# Substitutions in an antibody Fv directed at the ribonuclease P protein

The surface covered by the binder, an antibody Fv, lay on the protein component of ribonuclease P from Actinomycetes. It took in a glycine-containing turn near the N terminus, parts of two strands, and the arginine-rich end of the last helix with the tail that follows it. Structures and outcomes alike were computed rather than measured, each effect reflecting how a predictive model scored the interface.

Target sequence: MLPRVNRMQRSADFRRAARGGSRESSATLVVDAVATDPGDPVRVGFIVSRAVGNAVVRNRVRRRLRHAVRPHLGQLGHSLVVRARPLAAAADFASLAQDLHRCLSRIDGLRA

Starting design: VH: QVQLQESGPGLVKPSETLSLTCTVSGFSISDHFLHWVRQAPGKGLEWLGVIWGETFTFYNTPFTSRLTISVDTSKNQFSLKLSSVTAADTAVYYCARLHSPRGTHWGQGTLVTVSS VL: EIVLTQSPDFQSVTPKEKVTITCRASQSVEENLHWYQQKPDQSPKLLIKHATELHSGIPSRFSGSGSGTDFTLTINSLEAEDAATYYCQQRHSRPWTFGQGTKLEIK

Residues are numbered sequentially along each chain, not by an antibody scheme, and binder residues are labelled heavy or light. Each variant was made from the best design so far, termed the incumbent.

## Heavy Phe33Met

Replacing heavy Phe33 in CDR-H1 with methionine was predicted to be very helpful. The aromatic ring had rested on target Val34 and Ala35, whereas methionine lay against Asp108 and Leu110 in the target's tail. Heavy Trp52 also gained target Ala33, His78 and Leu110, although some contacts elsewhere were lost, including that of heavy Phe56 with target Ala35. A slimmer, flexible side chain may have let the tail settle against the heavy chain. This variant became the incumbent.

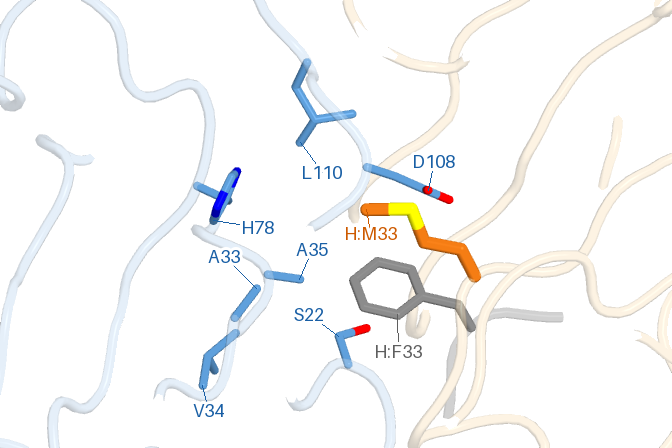
Heavy Phe33Met, with the old side chain in gray, the new one in orange, and target residues including Val34, Ala35, Asp108 and Leu110 in blue. The close-ups each come from a single predicted structure, whose polar contacts are dashed; the text goes by what most predictions agree on, which may be fewer bonds.

## Heavy Ser100Gly

Heavy Ser100Gly, in CDR-H3, was inferior by the score and was not kept. Both residues merely grazed target Gly21, so the local contacts did not explain the result. Further away, heavy Met33 lost target Asp108 and light Trp96 lost target Leu110, perhaps because glycine loosened the loop.

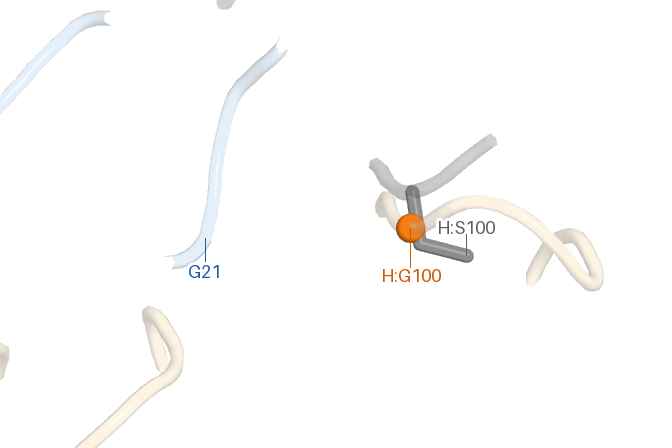
Heavy Ser100Gly beside target Gly21.

## Heavy Trp52Tyr

The CDR-H2 substitution heavy Trp52Tyr was predicted to be severely harmful, and tryptophan stayed. Its indole had spanned target Ala33, Val34, Ala35, His78 and Leu110, linking a strand to the tail. The smaller, more polar tyrosine probably could not cover this largely nonpolar patch, but the variant could not be placed reliably, leaving its contacts unknown.

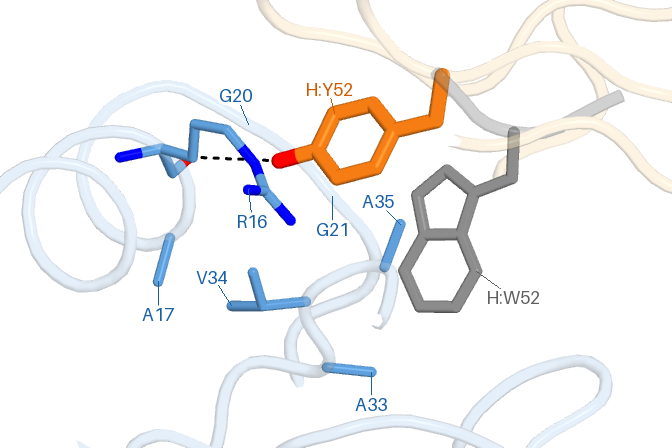
Heavy Trp52Tyr with target residues including Arg16, Gly20, Ala33, Val34 and Ala35.

## Light Arg91Pro

By the score, light Arg91Pro in CDR-L3 was far inferior, and it was discarded. Arginine had formed a salt bridge with target Asp108 and a main-chain hydrogen bond with target Gly109. Proline, which has neither a charge nor an amide hydrogen, still touched Asp108 but made neither bond. Heavy Met33, Trp52 and Phe56 all parted from target Leu110, and new contacts, among them a hydrogen bond from heavy His99 to target Asp108, evidently did not compensate.

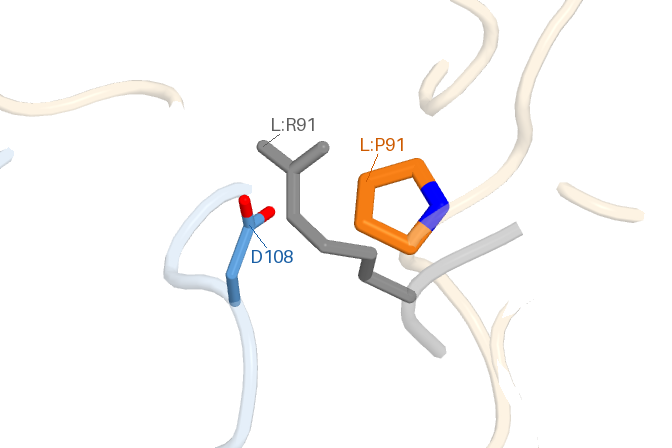
Light Arg91Pro next to target Asp108.

## Heavy Thr55Gly

Considerable harm was predicted for heavy Thr55Gly in CDR-H2, so the incumbent stood. Threonine had leaned on target Pro38; glycine found no stable partner, and the binder shifted on the target. Exchanging a branched residue for the most flexible one may have unsettled the loop that carries heavy Trp52.

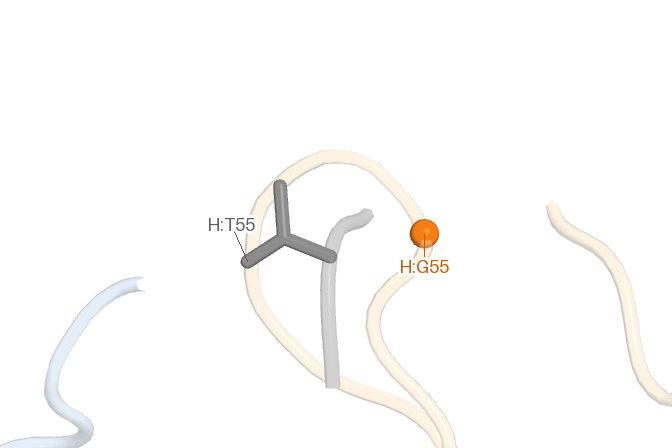
Heavy Thr55Gly, with the old binder superposed on the new pose and no target residue near enough to be drawn.

## Heavy Met33Trp

The heavy Met33Trp variant was much inferior by the score, and methionine was retained. Tryptophan hydrogen-bonded to target Ser22 and lay on target His78, giving up the contacts with target Asp108 and Leu110. Heavy Trp52 and Phe56 also lost Leu110, as did a hydrogen bond from light Arg94. Since phenylalanine had likewise fared far worse than methionine, a bulky ring here appeared to interfere with seating the tail.

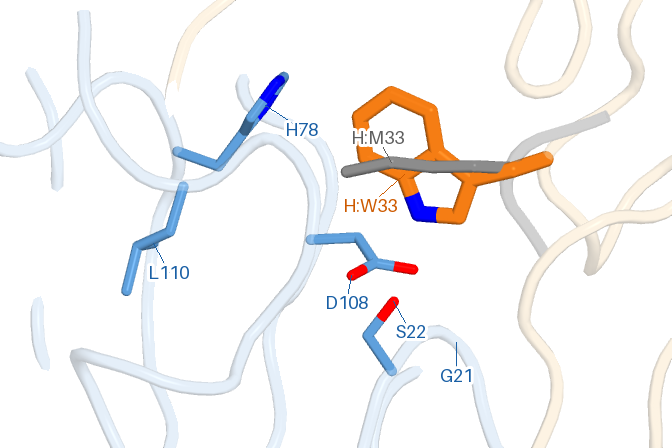
Heavy Met33Trp among target Gly21, Ser22, His78, Asp108 and Leu110.

## Heavy Asp31Leu

Heavy Asp31Leu, in CDR-H1, was predicted to be harmful and was set aside. Aspartate had both touched target Arg19 and formed a salt bridge with it. Leucine stayed against the arginine and added a main-chain hydrogen bond with target Gly21, which seemingly did not make up for the missing charge pair.

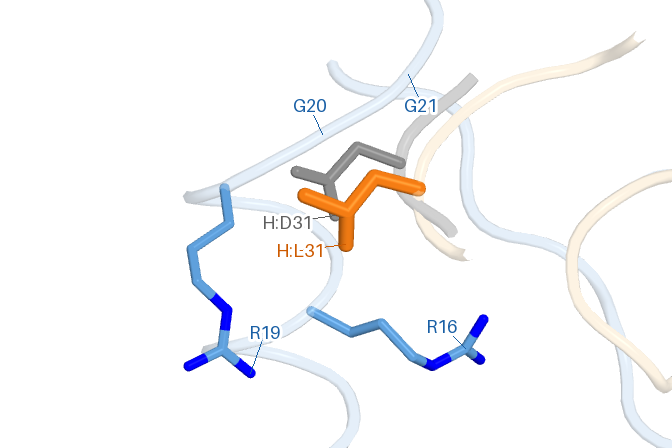
Heavy Asp31Leu with target Arg16, Arg19, Gly20 and Gly21.

## Light Asn32Asp

In CDR-L1, light Asn32Asp proved far inferior by the score and was rejected. Asparagine had hydrogen-bonded to the backbone of target Ser105 and Ile107, where the last helix ends. Carbonyl oxygens exposed at such a helix end suit an amide donor and would tend to repel a carboxylate. This explanation remained tentative, since the variant yielded no trustworthy arrangement of the complex.

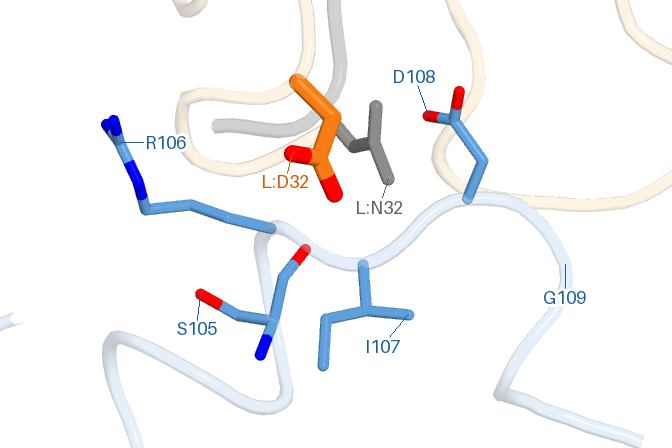
Light Asn32Asp alongside target Ser105 to Gly109.

## Light Arg94Phe

Light Arg94Phe, in CDR-L3, was predicted to be highly harmful, leaving the incumbent unchanged. The arginine had lain against target Leu110, hydrogen-bonded to its backbone, and paired main chain to main chain with target Arg111. The variant's position on the target was too uncertain to interpret, though a rigid ring without hydrogen-bond donors plausibly suited this stretch of backbone poorly.

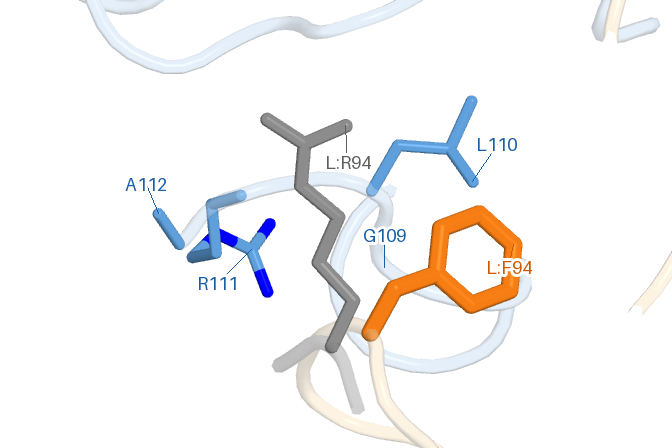
Light Arg94Phe, with the variant superposed on the earlier design's pose beside target Gly109 to Ala112.

## Light Asn32Thr

The score placed light Asn32Thr as greatly inferior, and asparagine again stayed. Threonine preserved the hydrogen bond to the backbone of target Ser105 but not that to Ile107, and heavy Met33 lost target Leu110. Taken with the aspartate result, this suggested that the position needed both the donor group and the reach of asparagine.

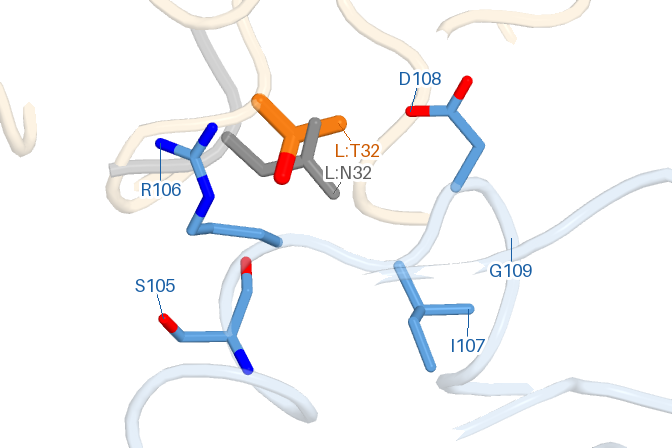
Light Asn32Thr with target residues including Ser105, Arg106 and Ile107.

## Heavy His99Arg

Heavy His99Arg, in CDR-H3, was predicted to be harmless but of no clear benefit, so histidine remained. Histidine had touched target Ser22 and Glu24 and hydrogen-bonded to the latter. Arginine still touched both, formed salt bridges with target Glu24 and Asp108, and bonded to the backbone of target Gly21, Arg23 and Arg106. The cost of desolvating and immobilising a long, charged side chain may have cancelled the value of this richer network.

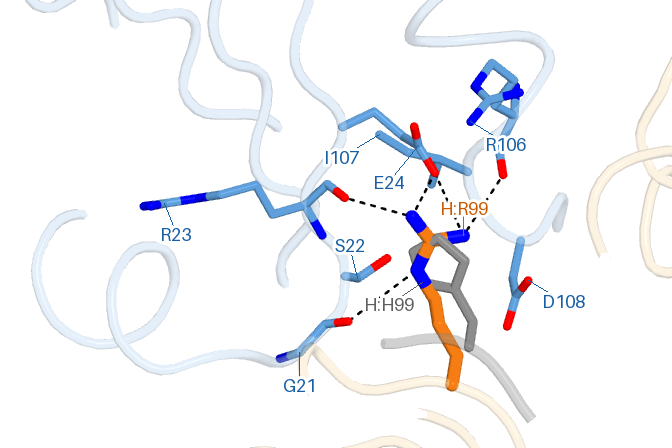
Heavy His99Arg amid target Gly21 to Glu24 and Arg106 to Asp108.

## Heavy His32Thr

With heavy His32Thr in CDR-H1, the design was far inferior by the score, and the substitution was dropped. Histidine had lain on target Gly21 and hydrogen-bonded to its backbone, whereas threonine scarcely reached it. Heavy Thr55 also lost target Pro38. Glycine leaves its backbone open to a flat, polar ring, a role that a short, branched side chain probably could not fill.

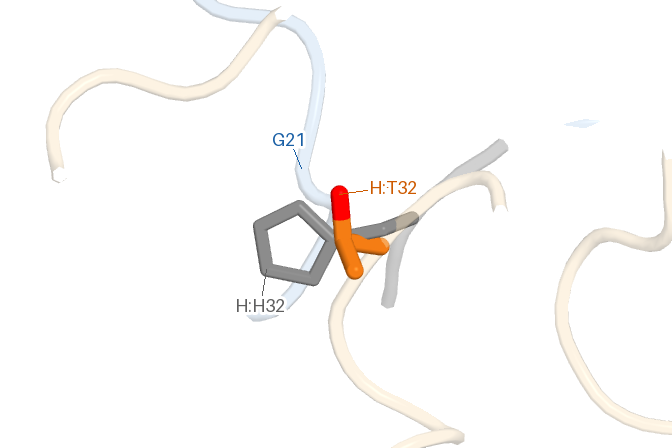
Heavy His32Thr near target Gly21.

## Light Arg91Asn

A harmful effect was predicted for light Arg91Asn, which was not carried forward. Asparagine only brushed target Gly109, losing the main-chain bond to it and the salt bridge with target Asp108. Heavy Pro101 and light Glu30 gained contacts, but light Asn32 lost its bond to target Ile107 and light Trp96 lost target Leu110. Both replacements of light Arg91 thus pointed to the value of the salt bridge and the main-chain bond, with proline's rigidity perhaps explaining its heavier penalty.

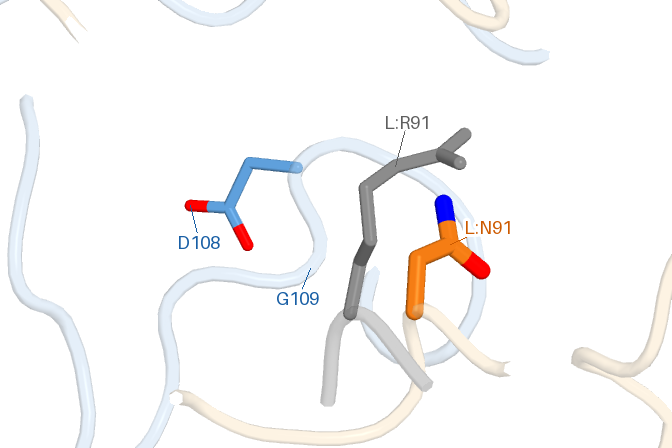
Light Arg91Asn with target Asp108 and Gly109.

## Heavy His32Asn

Heavy His32Asn was inferior by the score, and histidine was kept. Asparagine made only a glancing contact with target Gly20 and reproduced neither the packing nor the hydrogen bond at target Gly21. Polarity alone therefore seemed insufficient, although the local contacts did not show why asparagine cost less than threonine.

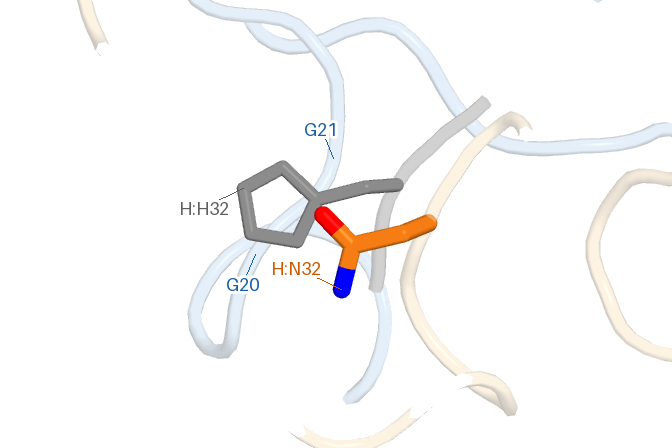
Heavy His32Asn beside target Gly20 and Gly21.

## Heavy Asp31Lys

The charge reversal heavy Asp31Lys was predicted to be strongly harmful and was discarded. The salt bridge with target Arg19 disappeared, and lysine only skimmed target Arg19, Gly20 and Gly21. The order at this position, acidic above neutral above basic, was consistent with attraction to that arginine giving way to repulsion.

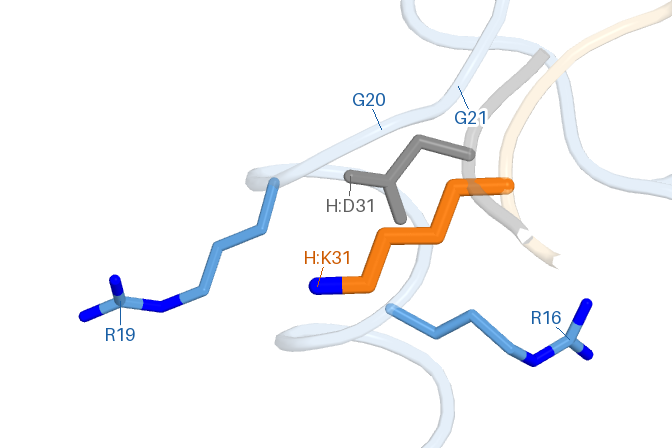
Heavy Asp31Lys with target Arg16, Arg19, Gly20 and Gly21.

## Light His92Leu

Light His92Leu, in CDR-L3, was superior by the score and became the incumbent. Both residues lay against target Arg111 and bonded to it through their own backbone, but with leucine that bond joined the two main chains. Light Glu30 also gained a salt bridge with Arg111, so leucine may have helped to position the arginine by supporting its aliphatic stem. Heavy Thr55 lost target Pro38, suggesting that the earlier penalty for glycine there involved more than this contact.

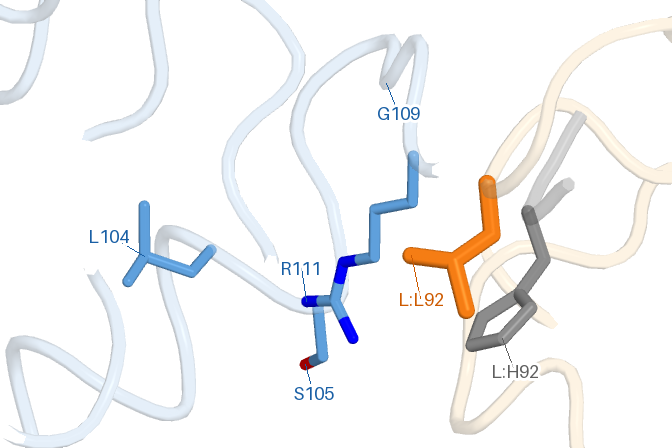
Light His92Leu with target Leu104, Ser105, Gly109 and Arg111.

## Light Ser93Phe

The adjacent substitution light Ser93Phe was predicted to be helpful and was adopted. Serine and phenylalanine both rested on target Arg111, so no new partner accounted for the gain. An aromatic ring offers an arginine a broader surface and possibly a cation–π interaction, although neither was established as the cause.

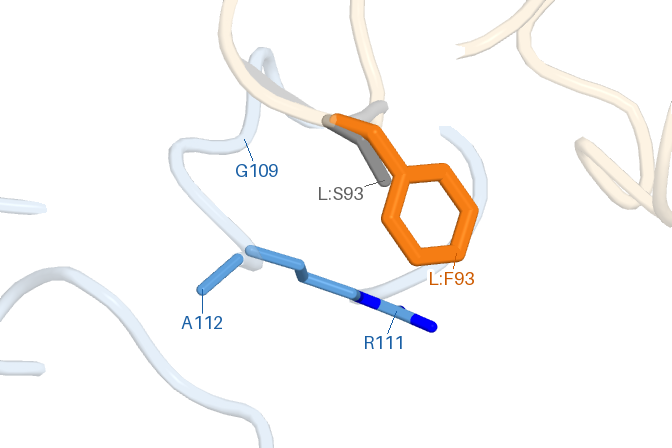
Light Ser93Phe with target Gly109, Arg111 and Ala112.

## Heavy Phe33Met, light His92Leu and light Ser93Phe together

The best design overall combined these three substitutions. It was far superior to the starting design by the score, and its interface was modelled with confidence.

Final design: VH: QVQLQESGPGLVKPSETLSLTCTVSGFSISDHMLHWVRQAPGKGLEWLGVIWGETFTFYNTPFTSRLTISVDTSKNQFSLKLSSVTAADTAVYYCARLHSPRGTHWGQGTLVTVSS VL: EIVLTQSPDFQSVTPKEKVTITCRASQSVEENLHWYQQKPDQSPKLLIKHATELHSGIPSRFSGSGSGTDFTLTINSLEAEDAATYYCQQRLFRPWTFGQGTKLEIK

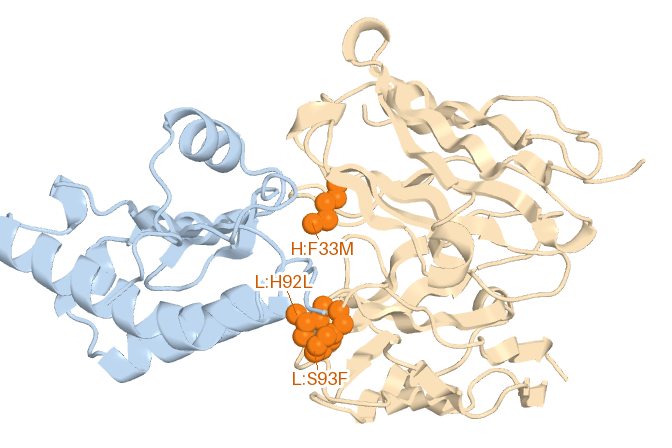
The whole final complex, with the target in pale blue, the binder in pale orange, and heavy Met33, light Leu92 and light Phe93 as orange spheres.

## What the predictions favored

Above all, the predictions favored a binder that held the target's tail, Asp108 to Ala112, between both chains, and every retained substitution touched this segment. On the heavy side, that meant flexible methionine at position 33 and broad tryptophan at 52, gathered with heavy Phe56 around target Leu110. On the light side, it meant arginine at 91 for target Asp108, arginine at 94 along the tail's backbone, and nonpolar residues at 92 and 93 against target Arg111. Light Asn32 supplied an amide to the end of the preceding helix.

At the glycine turn, the preferred residues were histidine at heavy 32 and aspartate at heavy 31, although the latter only packed against target Arg19 in the final model, without its earlier salt bridge. Heavy 99 accepted histidine or arginine. Light Glu30, Glu31 and Glu53 paired with target arginines but were never varied, so their importance was untested.

The predictions disfavored aromatic bulk at heavy 33, a smaller ring at heavy 52, positive charge at heavy 31, glycine at heavy 55 or 100, and every replacement tried for heavy His32 or for light Asn32, Arg91 and Arg94. Additional polar contacts did not in themselves improve a design; the predicted gains came from refining the packing around the tail while preserving the hydrogen bonds to its backbone.